A surface rich in carboxylates poses a particular problem for a binder. Its charged groups are well served by water, so a partner that covers them must repay the lost hydration with salt bridges, hydrogen bonds or close packing. The site considered here, on an integron gene cassette protein from Sphingomonadales, mixes such acidic groups with a few neutral polar and nonpolar side chains.

Target sequence: MDKVSPLAAPQLREELRSYLSELAADDPRAIWQQERQEGLSSGIDEVFHFFFDDHDFDKGDVGVVFFDPQEVAAVGAVKQALDAMLKVVGDKSDDDFVVHRLWVNVTTSARAAQEVLAA

Starting minibinder, 74 residues: SLRELMSIIYYKVEEIKGLPPTPEGRREAERLKAEARELLAELKRLAEQEEDPRLARRAPRLHFIFTKAIAQAN

Computed backbone of the complex, before any changes:
């Protein structure tokens, strides 16, 4: 069955999968540190820019970055977990976010989203 | 444009990933990787001129992603 049409922005989907992989890691700080050593601007601020400033990731992105509404909902759960963290932690460092007891909600939602996008 | 180049590189990376693990496939993969590296250098140059900061901000991360992908492919 021919069940996948080309997306309008498949490279954006690759960026999304990259961020999800980092958020799903046991400790993203090691990944972010390595990325900075290679010259990339990386860390929690870039995560918030990506999910809240640069992209909407809503139903309008079906056919663009998402194949269906289930993927929208899965990424929406990641955004909700990140938003909840921001409200509790505030504008703080990588460490303040990643060591926080609620960070597990970010990693759990990121892993769930990885599974949905992989299906 | 910068957006078009991002798409072009994406599909070239996918082409490299699809090559068979044969001597001929590995030889073709190395040729395509050289082409992809040239396109990635152009991506960097275009990003420096891009007026839309949301689009320009994407180029370094895509450069990083695609560079890793071709290093790991085939």
């Amino acid at each position: 069955m021919d069940k996948v049409s080309p997306l309008a922005a498949p490279q954006l989907r690759e960026e999304l999968r990259s961020y999800l992989s980092e958020l799903a890691a046991d400790d993203p700080r090691a990944i972010w540190q390595q990325e900075r050593q290679e010259g990339l601007s990386s860390g929690i601020d870039e995560v918030f820019h990506f999910f809240f400033d640069d992209h909407d990731f809503d139903k309008g992105d079906v056919g663009v970055v998402f194949f269906d509404p289930q993927e929208v909902a899965a990424v929406g759960a990641v955004k909700q977990a990140l938003d909840a963290m921001l409200k509790v932690v505030g504008d703080k460092s990588d460490d303040d976010f990643v060591v926080h007891r609620l960070w597990v909600n970010v990693t759990t939602s990121a892993r769930a989203a990885q599974e949905v996008l992989a299906a | 444009s910068l957006r078009e180049l991002m798409s072009i590189i994406y599909y070239k990376v996918e082409e490299i990933k699809g090559l068979p693990p044969t001597p001929e496939g590995r030889r073709e993969a190395e040729r395509l990787k050289a082409e992809a590296r040239e396109l990635l250098a152009e991506l960097k140059r275009l990003a420096e001129q891009e007026e839309d900061p949301r689009l320009a901000r994407r180029a370094p991360r895509l450069h990083f992603i695609f560079t890793k992908a071709i290093a790991q492919a085939n």

Every structure and every effect on binding described here comes from computation rather than measurement.

The binder meets the target with two helices. From helix 1, M6, Y10 and Y11 together cover target P10, Q11 and E14. From helix 3, R57, R58, R61 and K68 pair with target acids, while R54, L62, F64 and I65 add packing. Each candidate is made from the baseline, the best design so far, and compared with it. All substitutions are in the binder.

The first candidate carries M6Q, and its predicted binding is far weaker. In the baseline, this helix 1 methionine rests against target Q11. Glutamine is similar in length but more polar, and may be costlier to bury. No reliable bound arrangement emerges, so its contacts cannot be described.

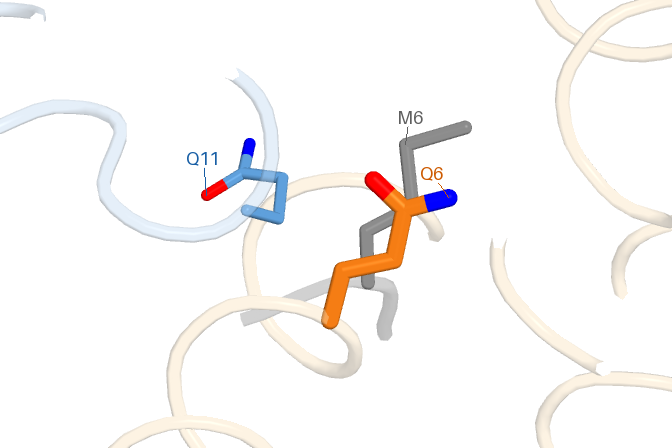
M6Q beside target Q11, with the old side chain in gray, the new one in orange and the target in blue. Dashes in these pictures mark polar contacts in a single prediction; some don't hold up in repeat predictions, and the text doesn't count them.

R57F with F64Y, both on helix 3, also makes predicted binding far weaker. Position 57 trades its salt bridge with target D54 for contact with target S41. The tyrosine keeps the phenylalanine's neighbors, target E35, E38 and L40, but binder K68 loses its pairing with E38. The lost charge pairs are a plausible cause, although the two substitutions cannot be judged separately.

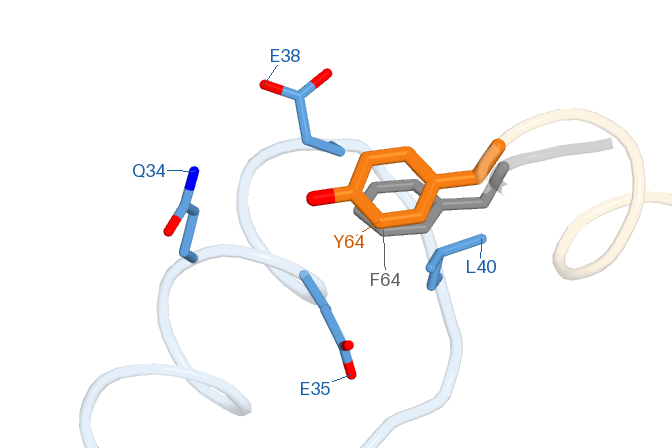
F64Y among target Q34, E35, E38 and L40.

With S7F and L62V, predicted binding is about the same. The serine on helix 1 only grazes target Q11, whereas phenylalanine lies against target P10. On helix 3, the shorter valine keeps target E15 but lets go of Q11, which binder F66 now contacts. These gains and losses may offset one another, and the baseline stays.

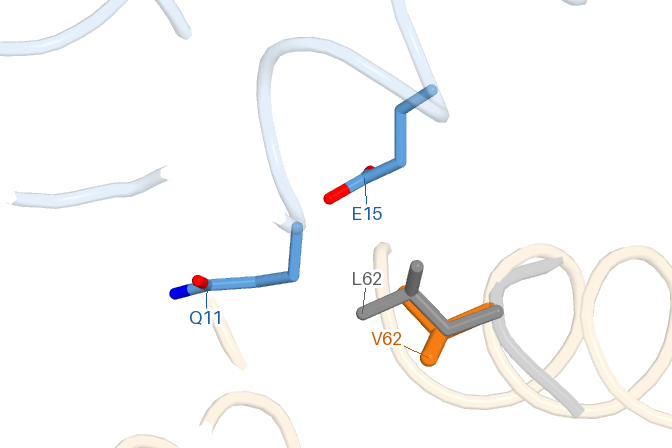
L62V next to target Q11 and E15.

Combining S7L with F64N gives stronger predicted binding. Leucine reaches target P10, whose ring suits an aliphatic partner. Asparagine gives up the aromatic packing against target E35 and E38, but hydrogen-bonds to E38 and stays against target L40. Either substitution could supply the gain, which comes even though binder Y11 leaves P10 and binder R61 leaves L40. Both enter the baseline.

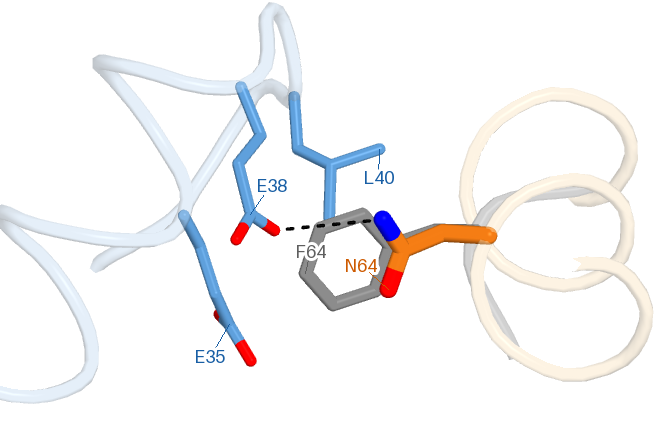
F64N with target E35, E38 and L40.

Predicted binding is weaker for the candidate bearing L7S, R61K and K68A. Serine gives up target P10, and alanine cannot replace the salt bridge from position 68 to target E38. Lysine at 61 still pairs with target E22 and E35, but lacks the arginine's hydrogen bond to target Y19. Any of these losses may contribute, and the return of binder Y11 to P10 evidently does not cover them.

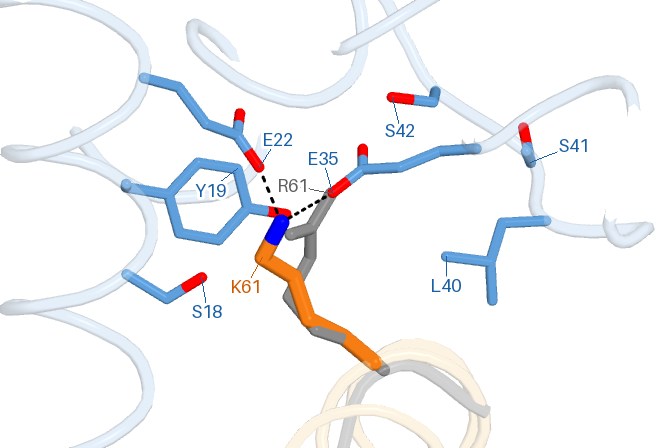
R61K amid target S18, Y19, E22, E35, L40, S41 and S42.

R54K, on helix 3, leaves predicted binding essentially unchanged. Both side chains lie against target D54, and lysine adds a hydrogen bond to the backbone of target D53. Either long cation seems acceptable beside this acidic loop, and the baseline keeps its arginine.

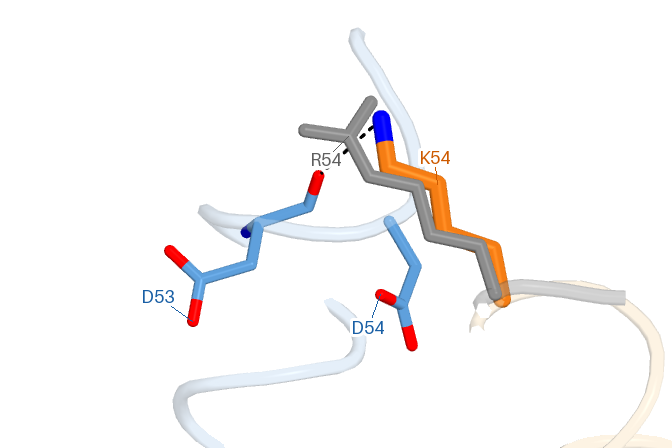
R54K beside target D53 and D54.

When R61K is paired with K68E, predicted binding is weaker. Lysine again keeps both salt bridges at 61 and loses the hydrogen bond to target Y19. Glutamate at 68 has the same charge as target E38 and finds no lasting contact, while binder N64 also loses its hydrogen bond to that acid. Charge repulsion is a reasonable suspect, but its share is not isolated.

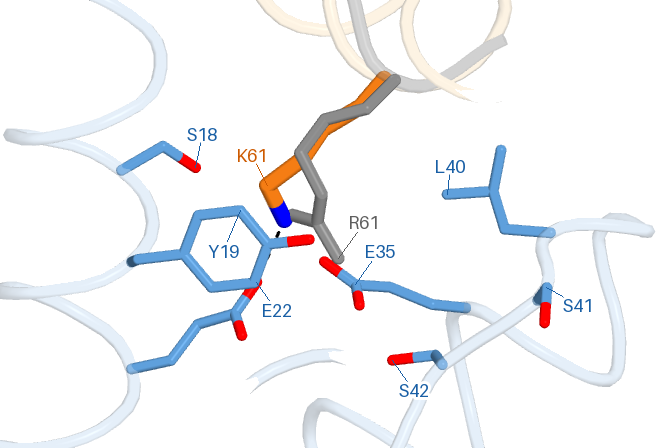
R61K and its target surroundings, including Y19, E22 and E35.

The combination of L7T, R61Y and I65R yields far weaker predicted binding. It replaces the leucine on target P10, the arginine that bridges target E22 and E35, and the isoleucine lying across target E14, E15 and S18. Removing a doubly paired cation while crowding its neighborhood could be disruptive, but the modelled complex is too uncertain to show what the new residues do.

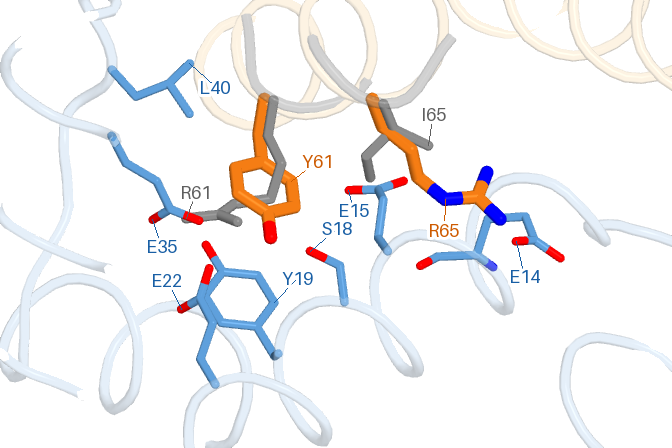
R61Y and I65R laid onto the baseline pose, with target E14, E15, S18, Y19, E22, E35 and L40.

Together, R3E, L7K and N64F make predicted binding stronger. Position 3 only brushes target Q11 before and after. Lysine at 7 keeps the packing on target P10 and adds a hydrogen bond to the backbone of target A8, a fitting use of a hydrocarbon stem with a polar tip. Phenylalanine at 64 exchanges the hydrogen bond to target E38 for its original spread over E35, E38 and L40, and binder Y11 and R61 regain P10 and L40, respectively. Credit belongs to the set, which is carried forward whole.

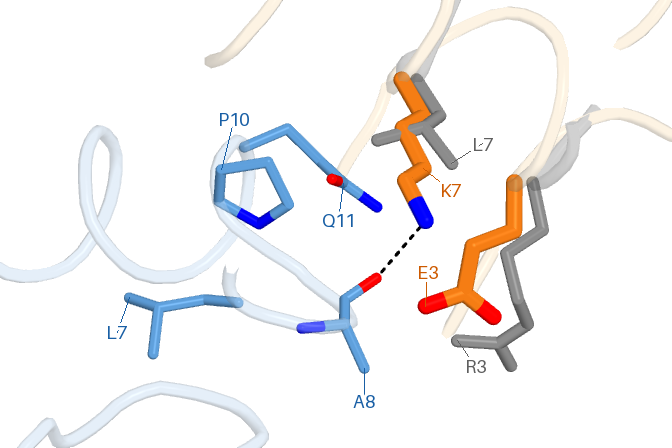
L7K and R3E near target L7, A8, P10 and Q11.

M6H results in far weaker predicted binding. Histidine still touches target Q11, but the surrounding contacts shift. Binder Y10 leaves Q11, and binder R61 loses its hydrogen bond to target Y19 and its packing on target L40. New hydrogen bonds, from binder E3 to Q11 and from R61 to target S18, do not make up the difference. Taken with M6Q, this suggests that position 6 needs methionine's flexible, nonpolar character.

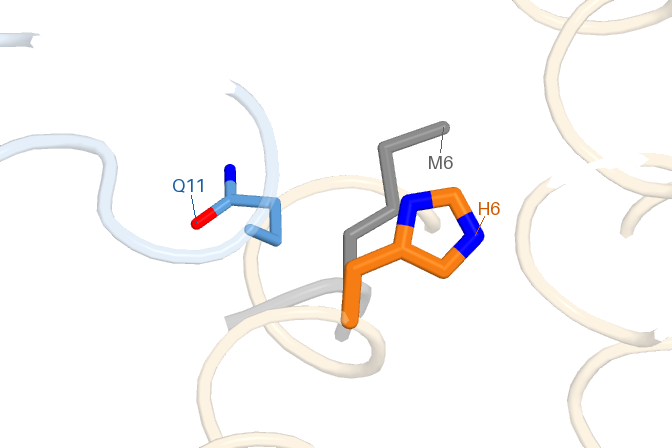
M6H against target Q11.

For R57K with R58N, predicted binding comes out weaker. Lysine keeps the salt bridge to target D54 and adds one to target E46. Asparagine remains against target E15, without the arginine's salt bridge there or its contact with target H55. Binder R61 shifts from target L40 toward E15 and S42, while binder Y10 and I65 lose some packing. The cost may lie in this wider rearrangement.

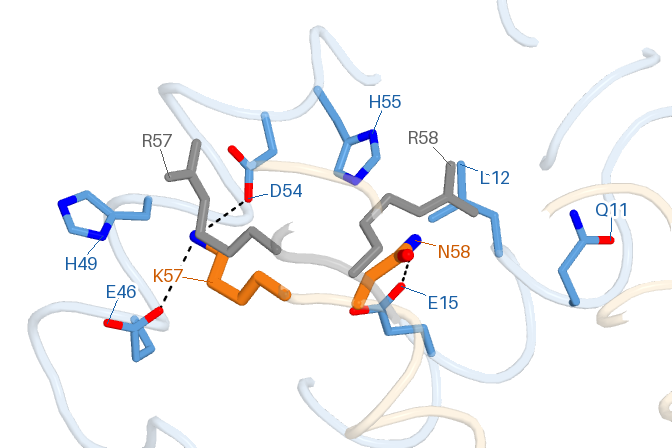
R58N and R57K with target Q11, L12, E15, E46, H49, D54 and H55.

R58S alone gives stronger predicted binding and joins the baseline. A hydrogen bond to target E15 replaces the salt bridge. Neighbors take over the arginine's packing, with binder R54 reaching target H55 and binder R61 settling against E15 as binder I65 leaves it. R61 also hydrogen-bonds to the backbone of target S41. A small hydroxyl side chain may satisfy the acid while leaving room for others. Asparagine is also shorter than arginine, but it appears only alongside R57K, so size alone is not established as the reason.

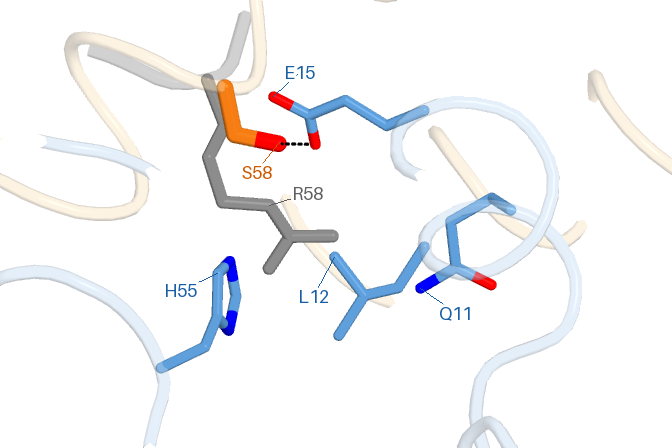
R58S near target Q11, L12, E15 and H55.

Predicted binding holds about level with F66Y. Either ring on helix 3 makes only glancing contact with target Q11, so the added hydroxyl seems to have little to engage. Binder M6 loses its packing on Q11 without evident cost. The substitution is not retained.

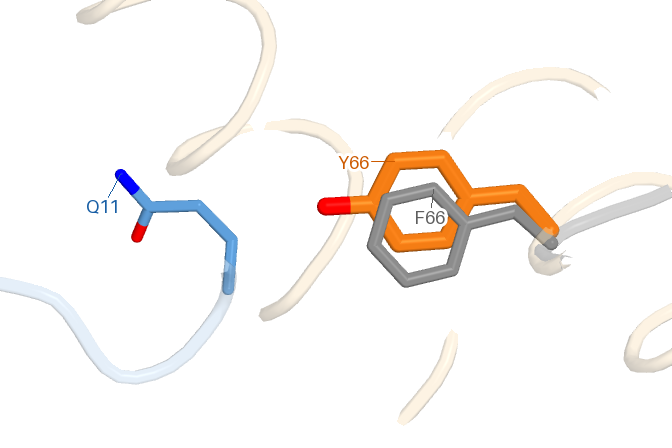
F66Y beside target Q11.

A candidate with Y10I, R57Y and I65G shows far weaker predicted binding. The binder sits differently on the target. Isoleucine at 10 keeps target P10 and E14 but not Q11, tyrosine at 57 loses target H49 and D54, and glycine at 65 gives up target S18. Glycine also tends to destabilize helices, though the altered pose prevents assigning the loss to any one position.

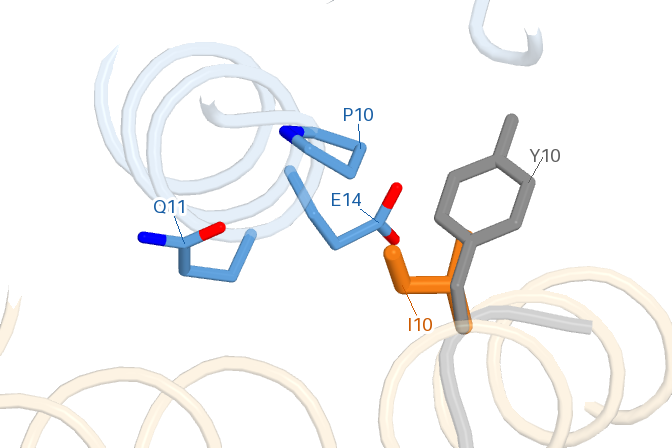
Y10I with target P10, Q11 and E14, the old binder laid onto the new pose.

On its own, R57Y weakens predicted binding. Tyrosine preserves the arginine's packing against target H49 but cannot form its salt bridge with target D54. No other contact changes, which makes this the clearest evidence that positive charge matters at 57.

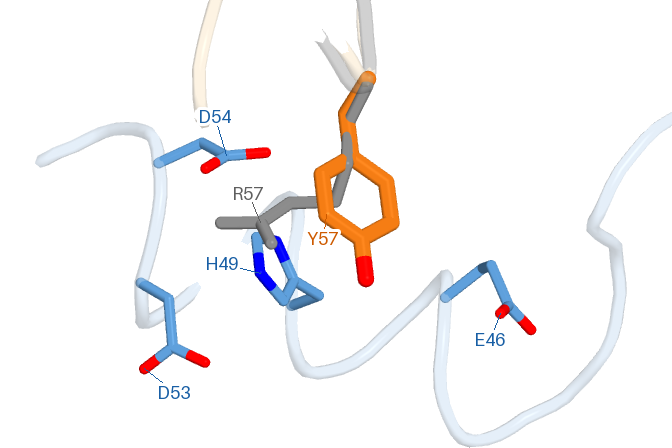
R57Y among target E46, H49, D53 and D54.

K7S with R57V likewise leaves predicted binding weaker. Serine loses the backbone hydrogen bond to target A8 and scarcely reaches target P10 and Q11. Valine touches target S41 in place of H49 and D54. Binder Y11 and R61 gain hydrogen bonds, to the target's L7 backbone and to its S18, but binder Y10, R54 and R61 each lose packing. Reduced reach and charge probably outweigh the gains.

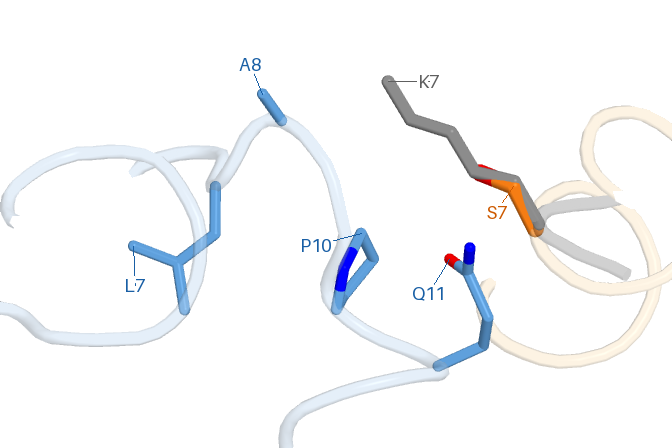
K7S near target L7, A8, P10 and Q11.

F64H makes no appreciable difference to predicted binding. Histidine keeps target L40 and replaces packing on target E35 and E38 with a hydrogen bond to E38, apparently an even trade. Binder M6 again slips away from target Q11. The baseline keeps phenylalanine.

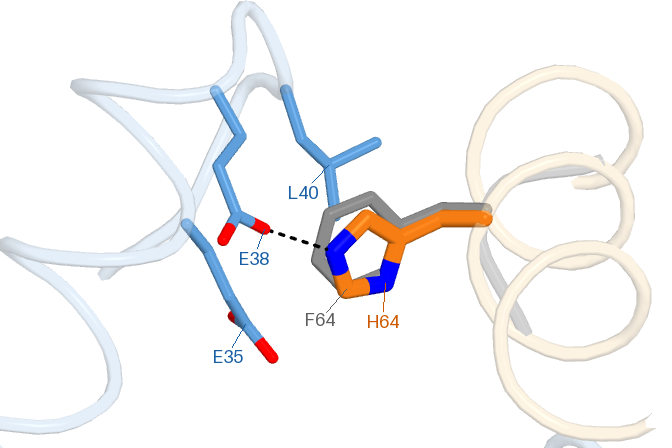
F64H with target E35, E38 and L40.

The best design overall is the baseline established by R58S. It differs from the start by R3E, S7K and R58S, with position 64 back at phenylalanine. Its predicted binding is far stronger than that of the starting design, and its interface is modelled with confidence.

Final sequence: SLEELMKIIYYKVEEIKGLPPTPEGRREAERLKAEARELLAELKRLAEQEEDPRLARSAPRLHFIFTKAIAQAN

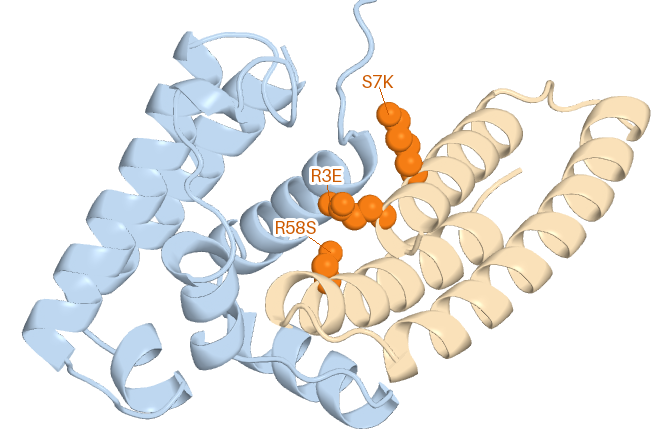
The whole final complex, with the target in pale blue, the binder in pale orange and the side chains that differ from the start as orange spheres.

The predictions favor a binder whose helix 3 places cations at particular target acids: R57 at D54, R61 between E22 and E35 with a hydrogen bond to Y19, and K68 at E38. The evidence is direct for 57, whereas 61 and 68 change only in combinations. Not every acid needs a counter-charge, since serine at 58 serves better than arginine opposite target E15. Binder L62 and I65 supply aliphatic packing, and position 64 accepts phenylalanine or a polar group that bonds to target E38 while touching L40. Positions 54 and 66 tolerate conservative exchanges.

On helix 1, the predictions favor methionine at 6, tyrosines at 10 and 11 over target P10, and a long side chain at 7, such as lysine, that can cover this proline and reach the nearby target backbone. Methionine's value may extend beyond its contact with target Q11, which can lapse without penalty. The things to avoid are polar replacements at 6, uncharged residues at 57, and combinations that dismantle the network around 61 and 68 or put glycine or arginine at 65.